Client: The target is a nucleotidyltransferase family protein from Verrucomicrobiales.

Target sequence: MSSPIHLQMMPEVTHLLQTLADIATESDLPVLLIGGHAVTALGCPRSTFDIDLLIPRQSAPDWEAVLAKLQYRTFHRSEQFLQMEGTDELPLPPIDFMLVDEEVFEQLHESRFSAQPLATPGVLPLIALKLHAIRQPTRDNIEKDWQDIFSLIRAHGLTLDNSDLRAIVLRHGGERAIERIQTELG

Starting binder: SREELLEIFDELLAAMQDFLRAIFNGDADFDEDLLDELYRRFEEAGFDPNKFYDPFEDTGDALRAIRER

The predicted pose of the binder on its target:
């Protein structure tokens, strides 16, 4: 709490995130926050201007219509993602959506981290994705990924005695990842 | 091309949904070889695949990088 290096969201992004949360509640639209803002909420500070959201694919038209009323326009839409951007007259922060099947969304939502103003996916899926990134041969900043993993484990009071964490670490990072985490947390 | 990169990214996000299912279900149908192939296709198209390894954190940055090509 006392560290001056912890990042805060910019005021306009904070207002937009609250507006999106209010819309989701009032319109009963499912959503989870992902990206840099979500990672910050989970305990890994970083600076980001973009808003990244995860929604069921079937909700994309409803989100598109709501954001159009806020002067967003659709830049690109596919089965897997939706990009919304402001206009030249109103250069709003971009909003990007990862579109997932409803059952995937429900699993992520059921295990969500209840952050404000928007909930995020839980810490275990995030750790699994970071371990996946670490093992890729061309990943160029794996020490940052490791520090993120340690911060997430500490911030959420986890240890390798937690069988779900241990299973994820072993499956996605192997015995070397188990050893690395034991060394850092021990 | 931008169009090619967007198509590869769409396939990557679809494959990453299977990765997410595997996290929750221990499901054996996650295809790591497909992900490796998609990363190689990014590299062949001249794009740094490092921007796509973590879709929860990297999706926005990746989409902007493709858009700027």
């Amino acid at each position: 709490m006392s560290s001056p290096i912890h990042l805060q969201m910019m005021p306009e992004v904070t207002h937009l995130l609250q507006t999106l949360a209010d819309i989701a509640t009032e319109s009963d639209l499912p959503v989870l926050l992902i990206g840099g803002h979500a990672v910050t909420a989970l305990g890994c500070p970083r600076s980001t201007f973009d808003i990244d959201l995860l929604i069921p694919r079937q909700s994309a038209p409803d989100w598109e219509a709501v954001l159009a009323k806020l002067q967003y326009r659709t830049f690109h839409r596919s089965e897997q993602f939706l990009q919304m951007e402001g206009t030249d007259e109103l250069p709003l922060p971009p909003i990007d959506f990862m579109l997932v099947d409803e059952e995937v969304f429900e699993q992520l939502h059921e295990s969500r981290f209840s952050a404000q103003p928007l909930a995020t996916p839980g810490v275990l899926p995030l750790i699994a994705l970071k371990l996946h990134a670490i093992r890729q041969p061309t990943r160029d900043n794996i020490e940052k990924d490791w520090q993120d993993i340690f911060s997430l484990i500490r911030a959420h009071g986890l240890t390798l005695d937690n069988s779900d964490l241990r299973a994820i670490v072993l499956r996605h990072g192997g015995e070397r990842a188990i050893e690395r985490i034991q060394t850092e947390l021990g | 091309s931008r169009e090619e990169l967007l198509e590869i990214f769409d396939e990557l996000l679809a494959a990453m949904q299977d990765f997410l299912r595997a996290i929750f279900n221990g499901d054996a149908d996650f295809d790591e070889d497909l992900l490796d192939e998609l990363y190689r296709r990014f590299e062949e198209a001249g794009f740094d695949p490092n921007k796509f390894y973590d879709p929860f954190e990297d999706t926005g940055d990746a989409l902007r990088a493709i858009r700027e090509r």

Consultant: All structures and binding effects here are computed, not measured.

Client: I'm worried Ala14Gln with Asn50Tyr might wreck binding. The binder's Ala14 touches the target's Gln80, and Asn50 hydrogen-bonds to its Arg139 and Asp140. Should I be?

Consultant: Yes, binding is predicted to worsen. Gln14 hydrogen-bonds to Gln80, but Tyr50 loses the bond to Asp140's side chain, and binder Tyr39 loses its bond to target His132. The bulky ring may fit poorly, though neither mutation is tested alone.

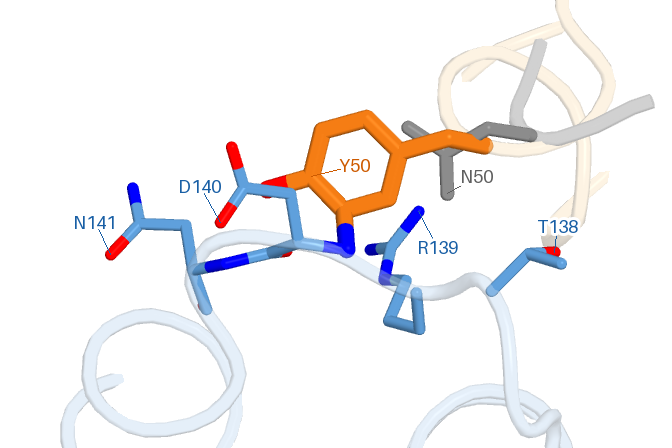
Asn50Tyr beside Thr138, Arg139 and Asp140, with the old side chain gray, the new one orange and target residues blue. In every panel, a dashed line is a polar contact in that particular model; the description keeps to bonds found in a majority of the models.

Client: Leu63 rests on the target's Phe81 and Gln83, while Arg64 forms salt bridges with its Asp50 and Asp96. Is Leu63Gln with Arg64Phe an improvement or a regression?

Consultant: Neither; it is predicted to perform on par. Gln63 hydrogen-bonds to Gln83, and Phe64 only grazes Asp50. Those salt bridges may be worth little, or the new bonding may compensate.

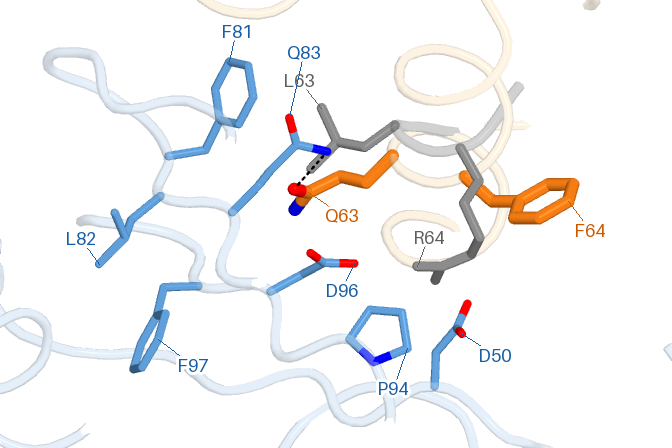
Leu63Gln and Arg64Phe near the target's Asp50, Phe81, Gln83 and Asp96.

Client: What happens with Asn25Ser and Asp36Ala? The original residues just brush the target's Gln107 and Gln136, respectively.

Consultant: Binding likely stays put. Neither replacement holds a lasting contact, and there was probably little to lose.

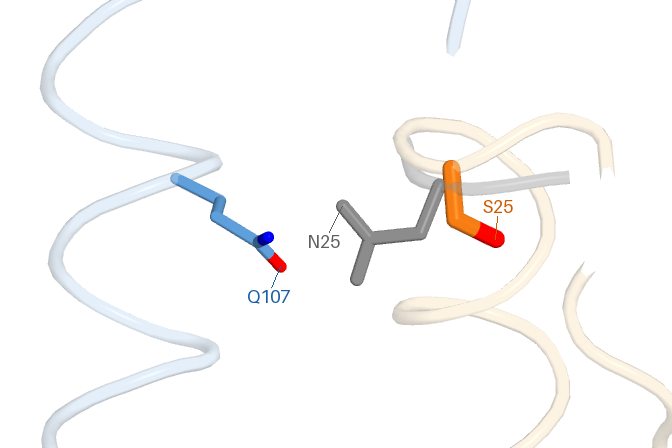
Asn25Ser near the target's Gln107.

Client: Could Asn50Glu with Glu57Asp hurt? Asn50 grips that Arg139 loop, and Glu57 pairs with the target's Arg46 and Lys130.

Consultant: No, predicted binding holds steady. The shorter Asp57 keeps both salt bridges. Glu50 sits near the like-charged Asp140 but retains the backbone bond to Arg139, which may be enough.

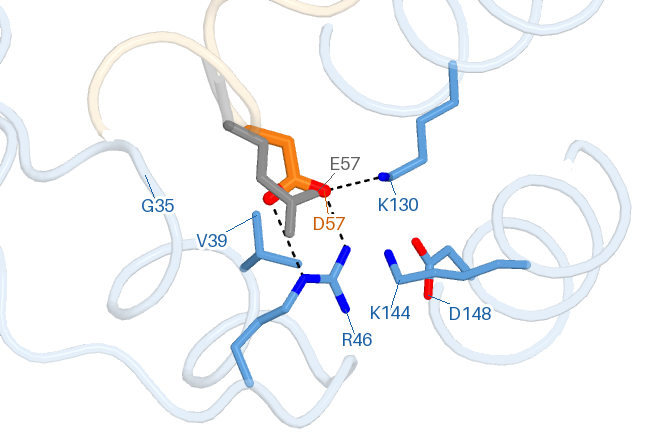
Glu57Asp among the target's Val39, Arg46, Lys130 and Asp148.

Client: Thr59, in the binder's fourth helix, has no stable target contact. Is Thr59Phe a step forward or back?

Consultant: A predicted step forward, and it becomes the running best. The ring nestles against the target's Ile34, Asp52, Phe81, Asp96, Phe97 and Met98. It probably buries greasy surface that the small, polar threonine left unused.

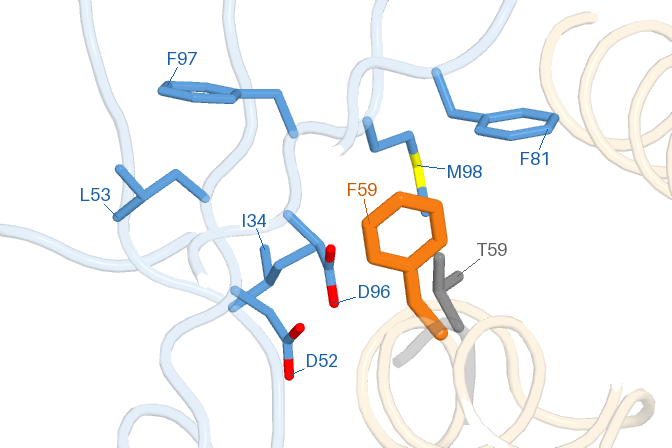
Thr59Phe among the target's Ile34, Phe81, Phe97 and Met98.

Client: With Phe59 in place, what do Gln17Asn and Arg69Phe do? Gln17 touches the target's Val100 and hydrogen-bonds to Gln80 and Asp101's backbone; Arg69 has no regular partner.

Consultant: Binding likely stays level. Asn17 trades the Gln80 bond for another to Asp101, plausibly an even exchange. Phe69 finds no partner either.

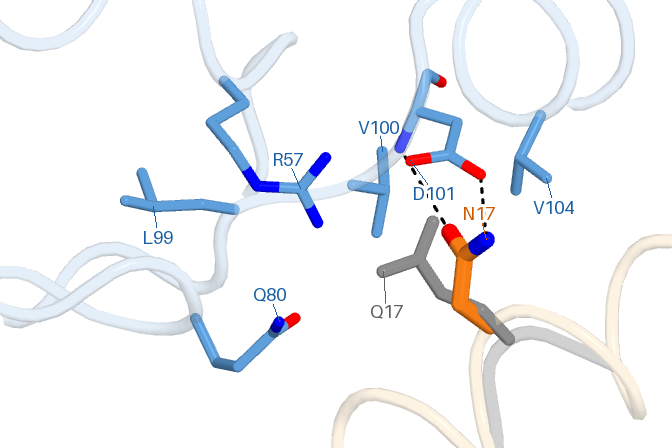
Gln17Asn near the target's Gln80, Val100 and Asp101.

Client: Should Pro55Trp with Glu57Tyr worry me? Pro55 lies against the target's Leu129, and Glu57 touches Val39 besides bridging Arg46 and Lys130.

Consultant: No, the prediction is essentially unchanged. Trp55 extends to His132, while Tyr57 leans on Val39 and Lys130 without salt bridges. Added packing may offset the lost charge pairing.

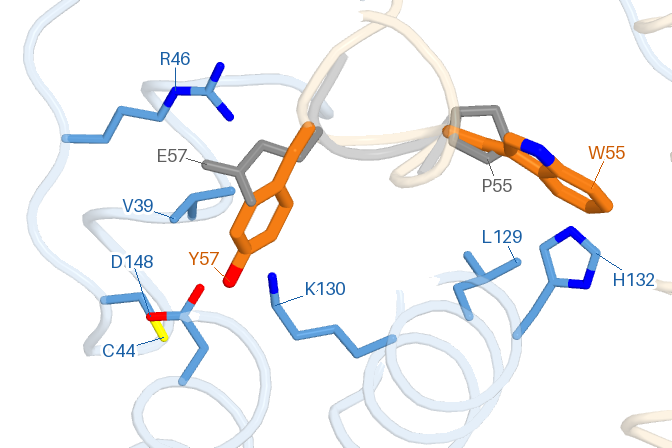
Pro55Trp and Glu57Tyr near the target's Val39, Arg46, Leu129, Lys130 and His132.

Client: Is Gln17Asn alone better or worse than the running best, where glutamine links the target's Gln80 and Asp101?

Consultant: Neither, by prediction. Asparagine again concentrates its hydrogen bonds on Asp101, suggesting that either amide serves here.

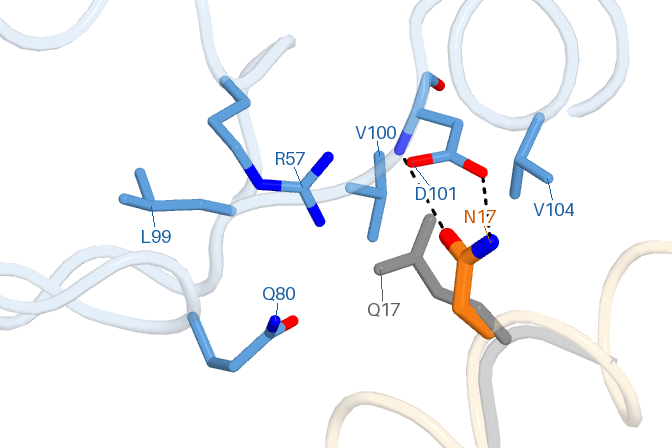
Gln17Asn beside the target's Leu99, Val100 and Asp101.

Client: What happens with Leu20Phe and Leu63Val? Leu20 contacts the target's Val104, and Leu63 now covers Phe81, Gln83 and Asp96.

Consultant: Expected binding is about the same. Phe20 also reaches Met98 and Leu129, while Val63 lets go of Asp96. Both remain hydrophobic, which may explain the tolerance.

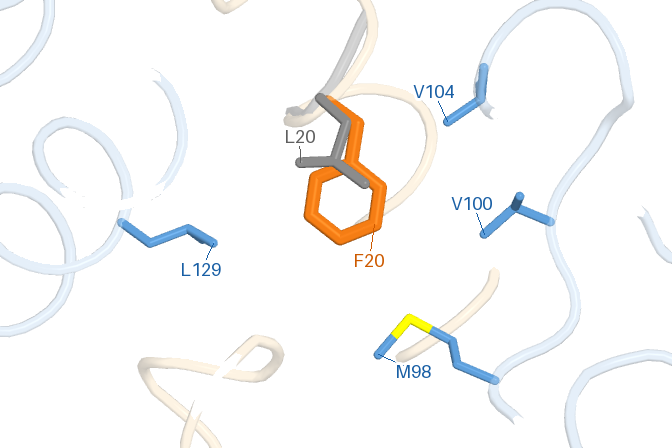
Leu20Phe among the target's Met98, Val104 and Leu129.

Client: Might Phe59Pro with Ala65Glu damage binding? Phe59 fills the patch around the target's Ile34, Phe81 and Met98; Ala65 makes no consistent contact.

Consultant: No, the mutant is predicted to match the running best. Pro59 still touches Asp52, Phe81 and Met98, and Glu65 stays unengaged. A smaller nonpolar ring may suffice, though the contacts don't fully explain why losing so much packing is tolerated.

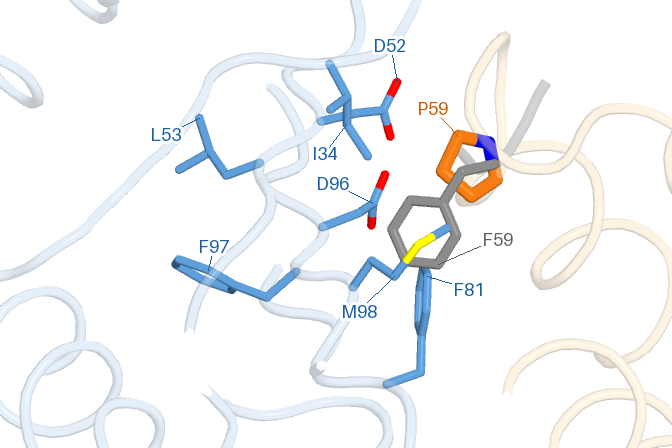
Phe59Pro near the target's Asp52, Phe81 and Met98.

Client: Arg67 lies on the target's Phe75 and pairs with Glu85. Is Arg67Met a gain or a loss?

Consultant: Neither; predicted binding is comparable. Methionine gives up the salt bridge but settles against Phe75, His76 and Phe81, so nonpolar packing apparently substitutes.

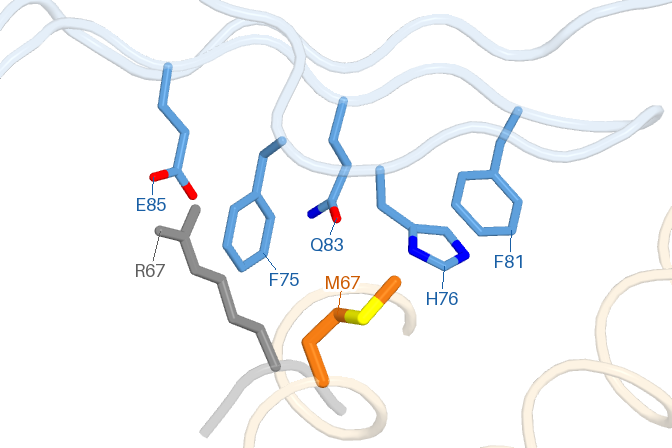
Arg67Met beside the target's Phe75, His76, Phe81 and Glu85.

Client: What follows from Gly26Pro with Phe56Leu? Gly26, in a loop, skims the target's Arg171. Phe56 touches its Leu54, Met98, Leu108, Pro121 and Leu129, with a backbone bond to Gly35.

Consultant: Binding likely goes up, so both mutations join the running best. Pro26 makes a backbone hydrogen bond to Arg171. Leu56 keeps the Gly35 bond and sits against Pro121, Pro125 and Leu129. Proline may steady the loop, or leucine may fit more comfortably; the pairing leaves the credit unresolved.

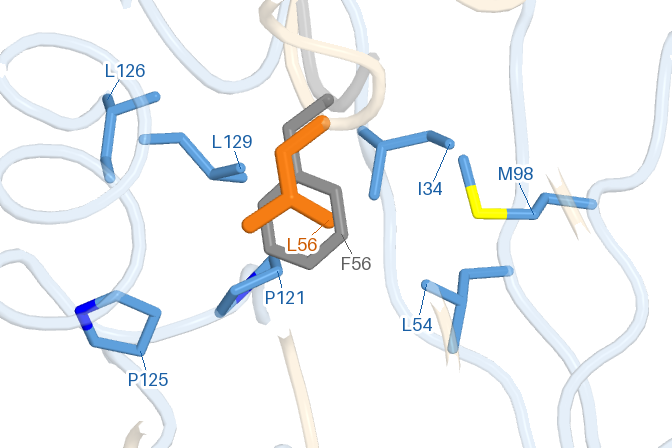
Phe56Leu among the target's Pro121, Pro125 and Leu129.

Client: Is Arg21Lys with Asn50Asp cause for concern? Arg21 bridges the target's Asp101 and Glu103, and Asn50 bonds along the backbone from Thr138 to Asp140.

Consultant: No, modelled binding hardly moves. Lys21 keeps the Glu103 bridge but not Asp101. Asp50 on the binder gains a bridge to Arg139 while approaching the negative Asp140, effects that may cancel.

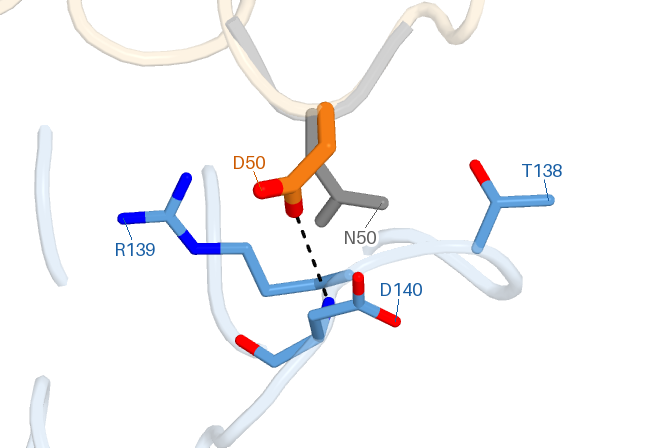
Asn50Asp beside the target's Thr138, Arg139 and Asp140.

Client: Is Glu57Asp with Leu63Lys an improvement or a regression? Glu57 still pairs with the target's Arg46 and Lys130, and Leu63 covers Phe81, Gln83 and Asp96.

Consultant: A predicted regression. Asp57 preserves its bridges, but Lys63 touches only Asp96. Since Asp57 was tolerated earlier, suspicion falls on lysine, though it isn't isolated. Glutamine and valine at 63 both stayed against Gln83; a charged side chain may suit this spot less.

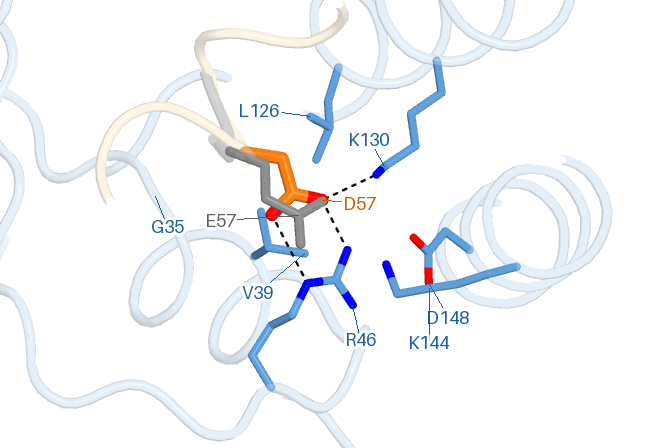
Glu57Asp near the target's Val39, Arg46 and Lys130.

Client: Phe24 rests on the target's Gln107, Leu108 and Pro125. What does Phe24Ser do?

Consultant: Binding likely stays put, although serine loses those contacts. Binder Phe30 newly touches target His172, but whether that compensates is unclear.

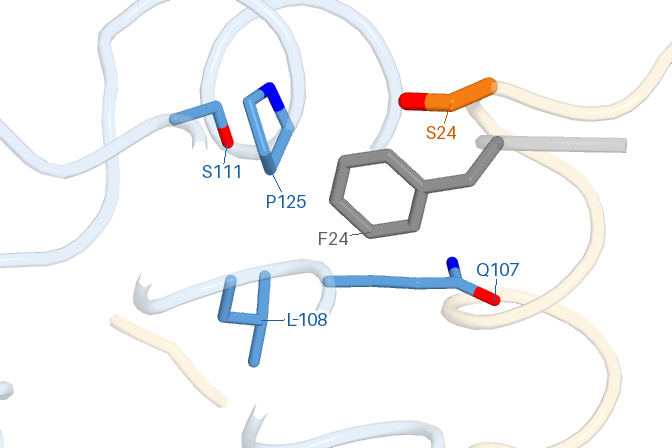
Phe24Ser near the target's Gln107, Leu108 and Pro125.

Client: Should I worry about Arg64Gln? Arg64 now bridges the target's Asp50, Asp52 and Asp96.

Consultant: No, it is predicted to leave binding alone, even though glutamine holds no steady contact. Together with the earlier phenylalanine, this suggests the bridges add little, perhaps because pairing charges costs them their water.

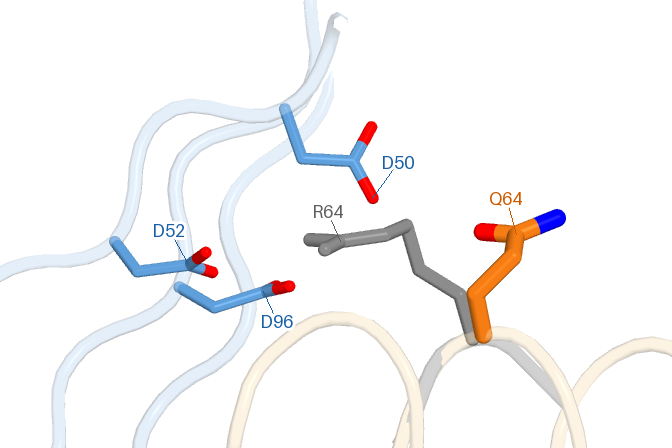
Arg64Gln near the target's Asp50, Asp52 and Asp96.

Client: Which design is best overall?

Consultant: The one carrying Gly26Pro, Phe56Leu and Thr59Phe. Its predicted binding is far better than the start's, with a confidently modelled interface.

Final binder: SREELLEIFDELLAAMQDFLRAIFNPDADFDEDLLDELYRRFEEAGFDPNKFYDPLEDFGDALRAIRER

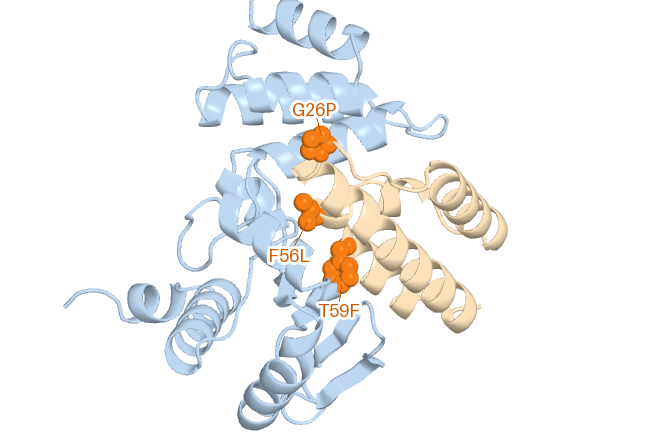
The final complex, with the target pale blue, the binder pale orange and side chains differing from the start as orange spheres.

Client: So what does this target want?

Consultant: The predictions favor nonpolar packing from the binder's fourth helix: phenylalanine at 59 against the target's Phe81 and Met98, with proline a possible substitute, and an uncharged residue at 63. They favor leucine at 56, near Pro125 and Leu129, together with proline at 26, whose loop offers backbone hydrogen bonds to Arg171.

Binder Leu13, Phe19 and Tyr53 also line the interface, though their importance is untested. Position 20 accepts leucine or phenylalanine, 17 either amide, 21 either arginine or lysine, and 50 asparagine or an acid. The salt bridges from 57, 64 and 67 look replaceable, as does the ring at 24.

The combinations to avoid, on these predictions, are Gln14 with Tyr50 and Asp57 with Lys63. Covering unused hydrophobic surface looks more promising than adding charge pairs.